How can a nanobody grip a surface where oily side chains sit among charged groups and exposed backbone? This site on a lumazine-binding protein from Xanthomonadales spans helices and loops, and a binder has to cover its hydrophobic parts without leaving polar groups buried and unpaired. The structures described here are modelled, and every effect on binding is computed rather than measured.

Target sequence: MNSHRDVLDVAQKYLRGIYIGGSATLHEVFRESARVEDIVTGAFRSRSAAEYIATVASRQSPFAGGEEFAMAPTSITVLGDMAVVTADLRFLGNNYFNVLSFLRDNGRWGIAHKLFGSPRR

Starting nanobody: EVQLVESGGGLVQPGRSLTLSCAASGSTSSTDVDGWYRQAPGKQRELVAAIVDGSTNYADSVKGRFTISRDNAKNSIYLQMNSLRPEDTALYYCARAGIGFSSGIYWGQGTQVTVSS

This is the structural model for those sequences.
């Protein structure tokens, strides 16, 4: 039960990091080795966490643009030192679905992989 | 509903310091997103600093010079601005985005900071 809460806390911090475009916040929740992958633009894209975070931080964030926070986890599964969280995000005129894979390493949960897509595609 | 009131702005010389304060009132949560934004004439509003669950985030242009902090007991947000430069001249806004049922963005009216010789 503590692991469920701990994973959810990291997932919620991730969502707030996306909302503000906060590089420091996002670096805290992603593992350094994490990959972020999608096909939202019609072509497969695989980025390191650092590359992805730089992209997020380089645009006007939903918070800066005056959007309300419209992001929430939709499911969570925890098994030992691994977890998966799904989330719905709405911002900047788009809907996104996230699948976040987590690992607990040295007592700390971090995102090991982000897969995301947009239902409009 | 949340009300935000900024204070501490003024005219200062380059290299000096100012502390901005933002008093929040109304129902709030420790998980709210708090930030300081600024808008210079003819420019878009930009995030200067944000505090999210104890984690601080800064614009590159102010990193190392500005410090955001939050006092939960006083429901107040602060921006310590050191080594001020003329390009820091702007109207500074405090903002809070509620998470959950109080989800909305609340803005103060702003406090002017002018850095000039």
């Amino acid at each position: 039960m503590n692991s469920h809460r701990d994973v959810l806390d990291v997932a919620q911090k991730y969502l707030r990091g996306i909302y503000i475009g906060g590089s420091a916040t996002l670096h805290e929740v992603f593992r350094e080795s994490a990959r972020v992958e999608d096909i939202v633009t019609g072509a497969f894209r695989s980025r390191s966490a650092a590359e992805y975070i730089a992209t997020v931080a380089s645009r006007q964030s939903p918070f800066a643009g005056g959007e309300e926070f419209a992001m929430a986890p939709t499911s969570i599964t925890v098994l030992g030192d691994m977890a998966v969280v799904t989330a719905d995000l709405r911002f900047l005129g788009n809907n996104y679905f996230n699948v976040l894979s987590f690992l607990r390493d040295n007592g700390r949960w971090g995102i090991a992989h982000k897969l995301f897509g947009s239902p409009r595609r | 509903e949340v009300q935000l009131v900024e204070s501490g702005g003024g005219l200062v010389q380059p290299g000096r310091s100012l502390t901005l304060s933002c008093a929040a009132s109304g129902s709030t949560s420790s998980t709210d997103v708090d930030g300081w934004y600024r808008q210079a004439p003819g420019k878009q509003r930009e995030l200067v600093a944000a505090i999210v669950d104890g984690s601080t985030n800064y614009a590159d242009s102010v990193k190392g010079r500005f410090t955001i902090s939050r006092d939960n007991a006083k429901n107040s947000i602060y921006l310590q601005m050191n080594s001020l430069r003329p390009e820091d001249t702007a109207l500074y806004y405090c903002a809070r985005a509620g998470i959950g049922f109080s989800s909305g963005i609340y803005w103060g009216q702003g406090t002017q900071v002018t850095v000039s010789s």

Residues are numbered sequentially along each chain, not by an antibody scheme. The target offers hydrophobic Y19, I20, F63 and F69, positive K13 and R16, and negative E67 and E68. Each round is compared with the parent sequence, meaning the best design so far.

## Round 1: V33Q

Binder V33, in CDR1, rests against target R16, I20 and F63. What does V33Q do?

Prediction: Predicted affinity falls sharply, and V33 stays. No reliable pose emerges, but glutamine plausibly brings too much length and polarity to a largely hydrophobic contact.

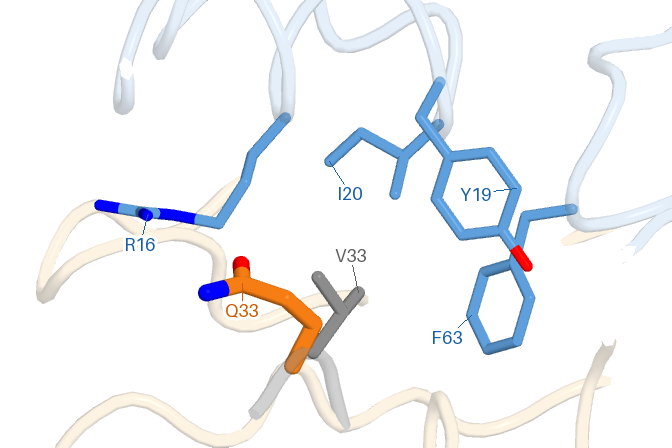
V33Q is overlaid on the parent's pose, with the old side chain gray, the new one orange, and target R16, Y19, I20 and F63 blue. In every panel, a dashed line is a polar contact in that particular model; some don't hold up in repeat predictions, and the text doesn't count them.

## Round 2: D53T

In CDR2, binder D53 forms a salt bridge with target R16. How does D53T fare?

Prediction: The substitution is predicted to destabilize the complex and is dropped. The variant's placement is uncertain, but neutral threonine cannot pair charges with arginine, which probably explains the loss.

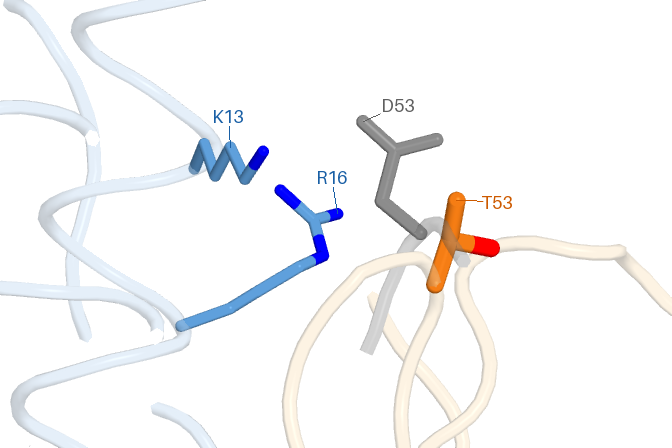
D53T is shown with target K13 and R16.

## Round 3: D34N

Binder D34, in CDR1, has no consistent contact with the target. What follows when D34N removes its charge?

Prediction: Predicted affinity is essentially unchanged, so the parent sequence stands. N34 grazes target F63, and binder N57 gains a hydrogen bond to the backbone of target I20, without evident benefit.

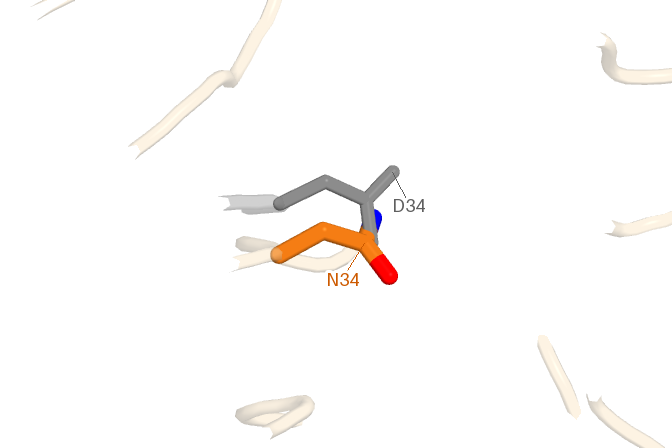
D34N is shown with no target residue near enough to draw.

## Round 4: I99P

Binder I99, in CDR3, lies against target F69. What is the effect of I99P?

Prediction: Predicted affinity falls, and the substitution is set aside. There is no dependable pose to explain why. Proline restricts the backbone, which may not suit the loop in this particular parent sequence.

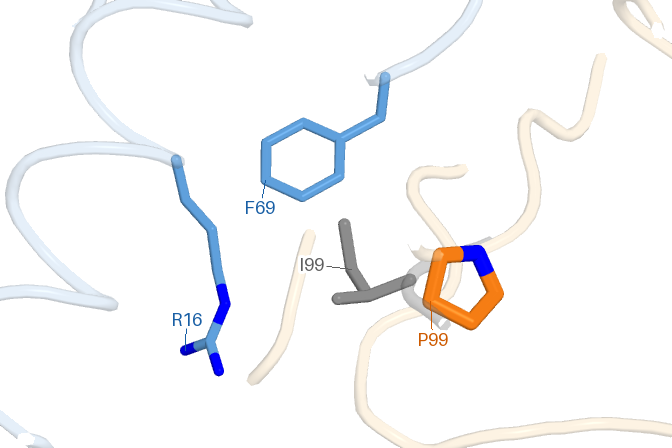
I99P appears with target R16 and F69.

## Round 5: N57K+F101Y

Binder N57, in CDR2, touches target G22 and A24 and hydrogen-bonds to T25 and the backbone of A24 and T25. Binder F101, in CDR3, has no regular partner on the target. How does N57K+F101Y compare?

Prediction: Predicted affinity rises, and both substitutions enter the parent sequence. K57 lies against target G21 and hydrogen-bonds to the backbone of target I20, G21 and A57. Y101 makes no lasting contact, and binder V33 loses touch with target R16. Lysine's long reach and ammonium tip suit backbone carbonyls, a plausible source of the gain, although neither substitution is tested alone.

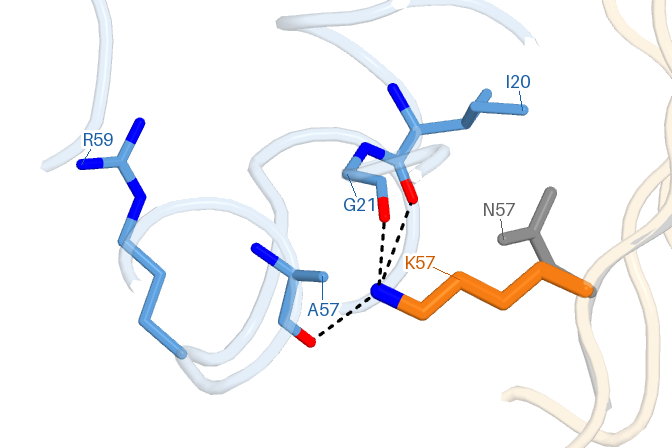
N57K is shown with target I20, G21, A57 and R59, the old binder overlaid on the new pose.

## Round 6: S102G

Binder S102, in CDR3, makes no persistent target contact. Does trimming it with S102G matter?

Prediction: Computed affinity holds about level, and S102 remains. G102 brushes target E68 and F69. The serine side chain seems to contribute little.

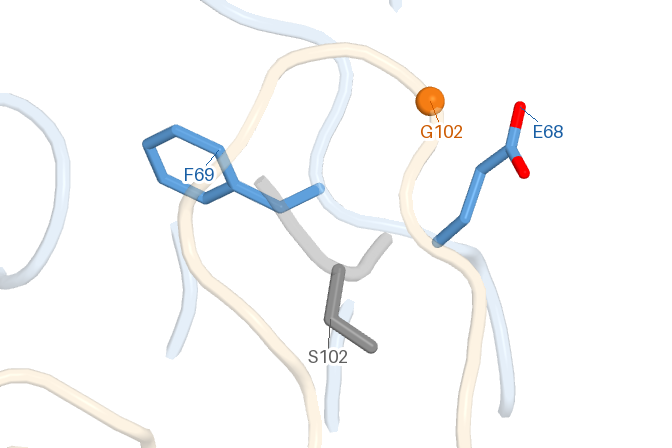
S102G is shown with target E68 and F69, the old binder overlaid on the new pose.

## Round 7: V33F

Binder V33 now sits against target Y19, I20 and F63. What happens when V33F offers them an aromatic ring?

Prediction: V33F is predicted to destabilize the complex greatly and is discarded. No trustworthy pose results. Since phenylalanine is also hydrophobic, the likely problem is its size.

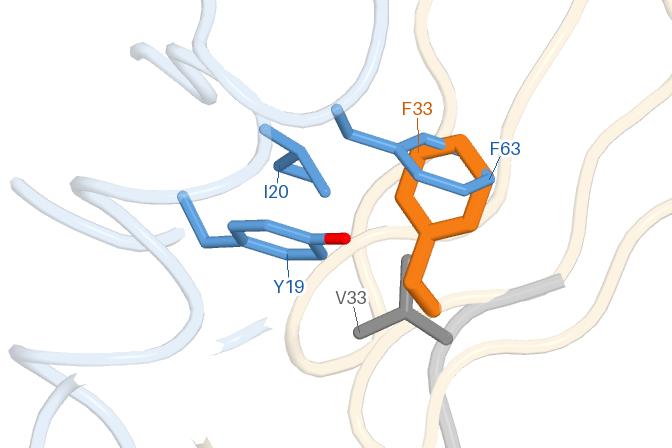
V33F is superimposed on the parent's pose beside target Y19, I20 and F63.

## Round 8: D34V

Binder D34 now just reaches target F63. What comes of D34V?

Prediction: This substitution is predicted to stabilize the complex and is carried forward. V34 still only skims target F63, but binder A95 gains contact with that residue. Removing the charge with D34N made little difference in the starting sequence, so valine's hydrophobic, branched shape may help indirectly, by settling the binder surface around target F63.

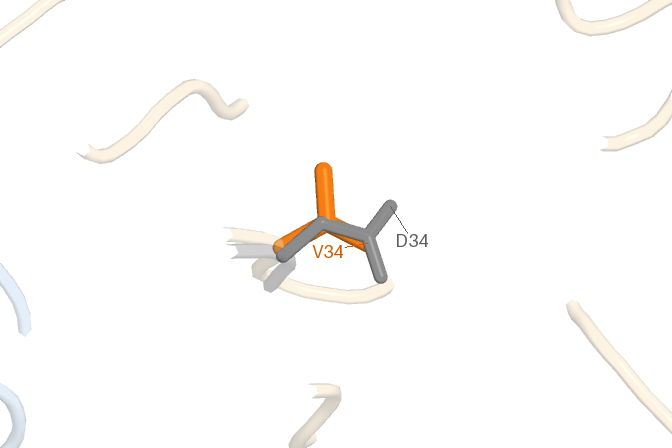
D34V is shown with no target residue within drawing distance.

## Round 9: T31W+G35M

In the binder's CDR1, T31 leans on target R16, and G35 lightly touches target F63. How does the bulkier pair T31W+G35M perform?

Prediction: Predicted affinity falls steeply, and neither substitution is kept. The binder adopts a different pose in which neither W31 nor M35 holds a consistent target contact. One or both may be too large for the earlier arrangement.

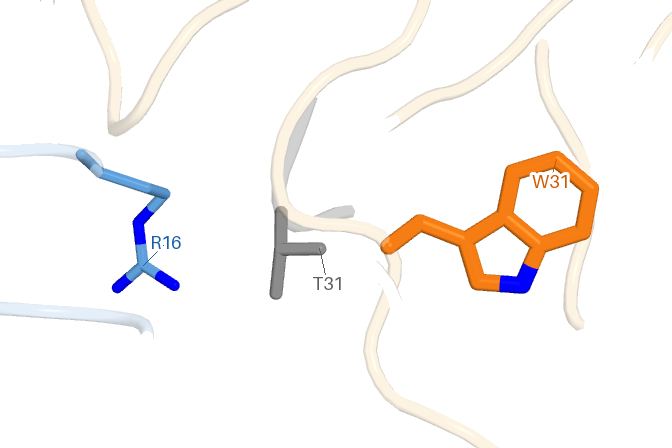
T31W is drawn with target R16.

## Round 10: V33L

Binder V33 still contacts target Y19, I20 and F63. What does one more carbon, in V33L, do?

Prediction: Predicted affinity falls far below that of the parent sequence, which keeps valine. The variant cannot be placed reliably. Glutamine, phenylalanine and leucine differ chemically but all extend farther than valine, suggesting a tight limit on space.

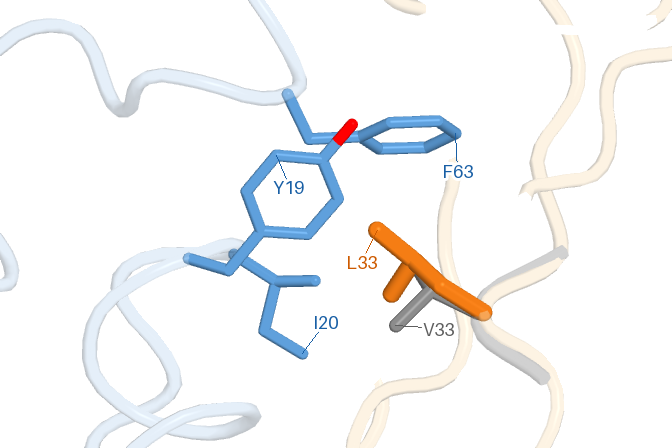
V33L is overlaid on the parent's pose with target Y19, I20 and F63.

## Round 11: T31E+G35M

Binder T31 contacts the positively charged target R16, while binder G35 grazes target F63. What is expected of T31E+G35M?

Prediction: The pair is predicted to destabilize the complex severely and is dropped. Glutamate could in principle pair with arginine, but no credible pose supports this. G35M is common to this round and round 9, making it a suspect, though it is never tested alone.

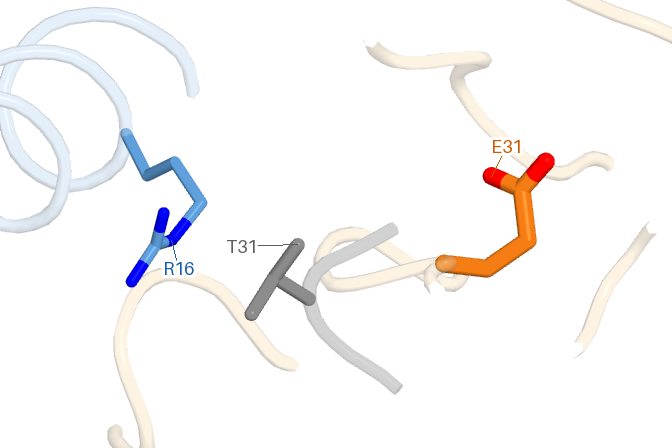
T31E is superimposed on the parent's pose near target R16.

## Round 12: A50V+S103M

Binder A50, in CDR2, abuts target F63, and binder S103, in CDR3, brushes target E68. Where does A50V+S103M lead?

Prediction: Predicted affinity falls, leaving the parent sequence as it is. In a different pose, V50 still meets target F63, while M103 lies against target A70, M71, A72 and D88. The new contacts may come at the expense of the overall fit, but the two substitutions' effects cannot be separated.

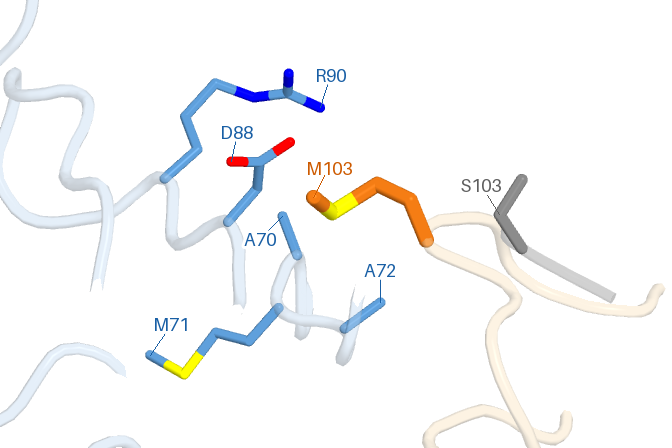
S103M is shown with target A70, M71, A72, D88 and R90, the old binder overlaid on the new pose.

## Round 13: K57V+I105Y

Binder K57 touches target G21 and hydrogen-bonds to the backbone of target G21 and A57. Binder I105, in CDR3, covers target F63, G66 and E67. What does K57V+I105Y do?

Prediction: There is a large fall in predicted affinity, and the pair is rejected. V57 only skims target I20 and G21, without lysine's hydrogen bonds. Y105 keeps isoleucine's partners, adds target Y19 and hydrogen-bonds to the backbone of target F63. Losing lysine's bonds may outweigh these additions, though tyrosine's bulk could also carry a cost.

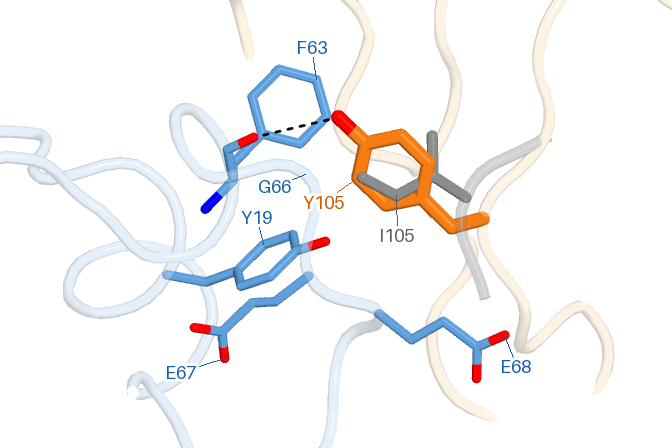
I105Y appears with target Y19, F63, G66, E67 and E68.

## Round 14: I99P

Binder I99 still rests on target F69, and the parent sequence now carries D34V+N57K+F101Y. How does I99P fare here?

Prediction: Predicted affinity rises, and proline joins the parent sequence. P99 keeps the contact with target F69, so no new partner explains the gain. The contrast with round 4 suggests that stiffening this loop helps only when the rest of the binder positions it suitably.

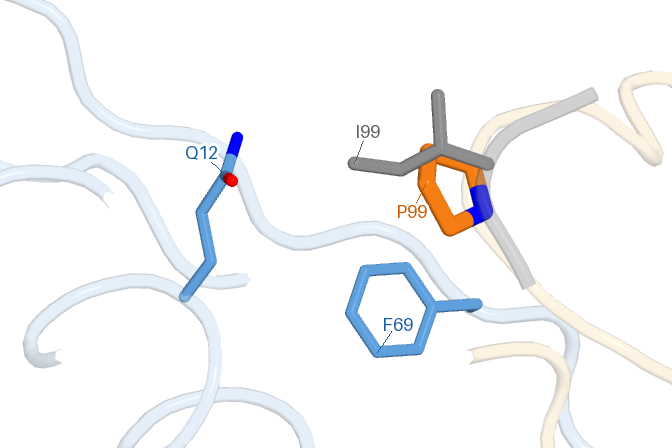
I99P is drawn with target Q12 and F69.

## Round 15: S102G+I105P

Binder S102 now grazes target E68, and binder I105 lies across target F63, G66 and E67. What follows from S102G+I105P?

Prediction: Together they are predicted to destabilize the complex strongly, and neither is retained. G102 makes a backbone-to-backbone hydrogen bond with target F69, but P105 contacts only target G66, and binder P99 loses target F69. Binder K57 trades its backbone partner, target A57, for I20, while binder V33 and Y37 gain contact with target R16 and A64, respectively. Because S102G alone was neutral in an earlier parent sequence, I105P is the likelier cause, perhaps by uncovering target F63.

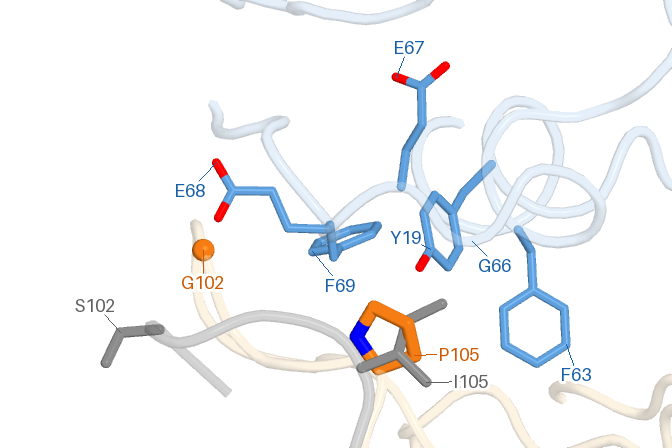
S102G+I105P is shown with target Y19, F63, G66, E67, E68 and F69.

## Round 16: A97T

Binder A97, in CDR3, nestles against target Y19 and F63. What is the effect of A97T?

Prediction: Predicted affinity falls sharply, so alanine stays. T97 keeps only target Y19, and the pose shifts. Binder Y101 reaches target Q12 and P73, but binder V52 leaves target R16, and binder D53 loses both its contact with target K13 and its salt bridge to R16. The larger, more polar threonine probably displaces the binder enough to disturb CDR2.

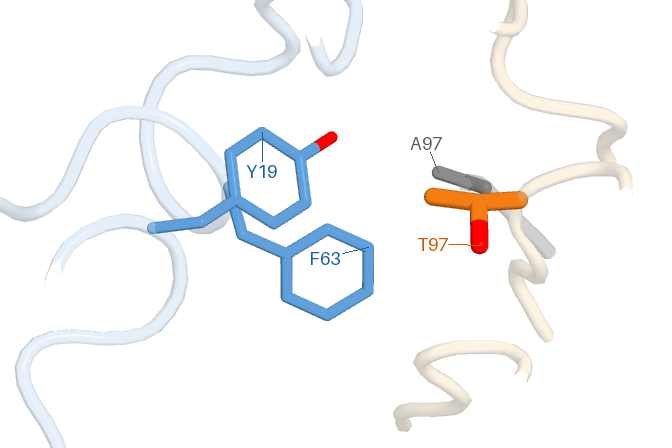
A97T appears beside target Y19 and F63.

## Round 17: G104K

Binder G104, in CDR3, lightly touches the negatively charged target E68. What does G104K bring?

Prediction: The substitution is predicted to destabilize the complex and is not adopted. K104 only brushes target E68, forming no salt bridge. Binder S103 gains a backbone-to-backbone hydrogen bond with target F69, but binder A95 and A97 both lose target F63. Replacing the flexible glycine may reshape CDR3 and draw it off that ring.

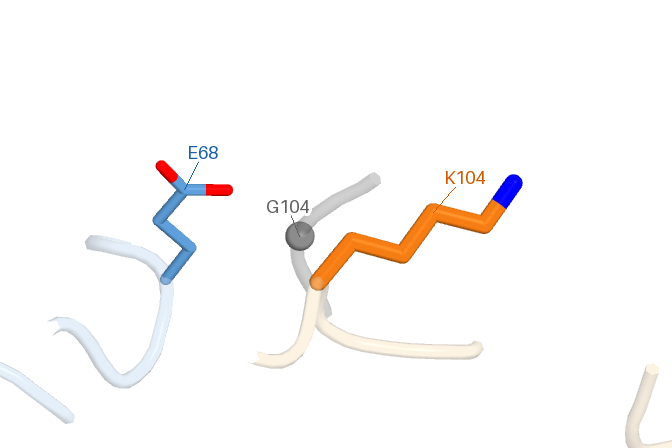
G104K is drawn with target E68.

## What this target wants

The best design is the parent sequence from round 14, carrying D34V+N57K+I99P+F101Y. Its predicted affinity is far above that of the starting nanobody, and its interface is modelled with confidence.

Final sequence: EVQLVESGGGLVQPGRSLTLSCAASGSTSSTDVVGWYRQAPGKQRELVAAIVDGSTKYADSVKGRFTISRDNAKNSIYLQMNSLRPEDTALYYCARAGPGYSSGIYWGQGTQVTVSS

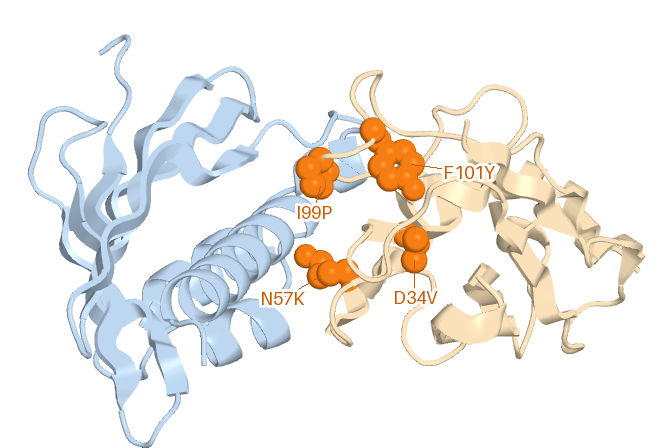
The whole final complex shows the target in pale blue and the binder in pale orange, with side chains that differ from the start as orange spheres.

The predictions favor a close hydrophobic fit around target F63, supplied by binder V33, A50, A95, A97 and I105 together with framework Y37 and L47. Binder Y37 also hydrogen-bonds to that residue's backbone. Compact side chains are preferred at binder positions 33 and 97, which also meet target Y19. Isoleucine appears to suit position 105, and valine at 34 seems to help indirectly.

Around this core, the favored binder has an acidic D53 paired with target R16, which binder T31 and V52 also touch, and a long hydrogen-bond donor, K57, reaching the backbone of target G21 and A57. Proline at binder position 99, against target F69, is favored only in the sequence that already carries the other retained substitutions.

The predictions argue against enlarging binder positions 33 or 97, removing the charge at 53, or putting lysine at 104. Methionine at 35 and proline at 105 also look unfavorable, though that evidence comes from paired substitutions. New contacts at the rim are not predicted to pay off when they cost the packing on target F63 or the salt bridge to target R16.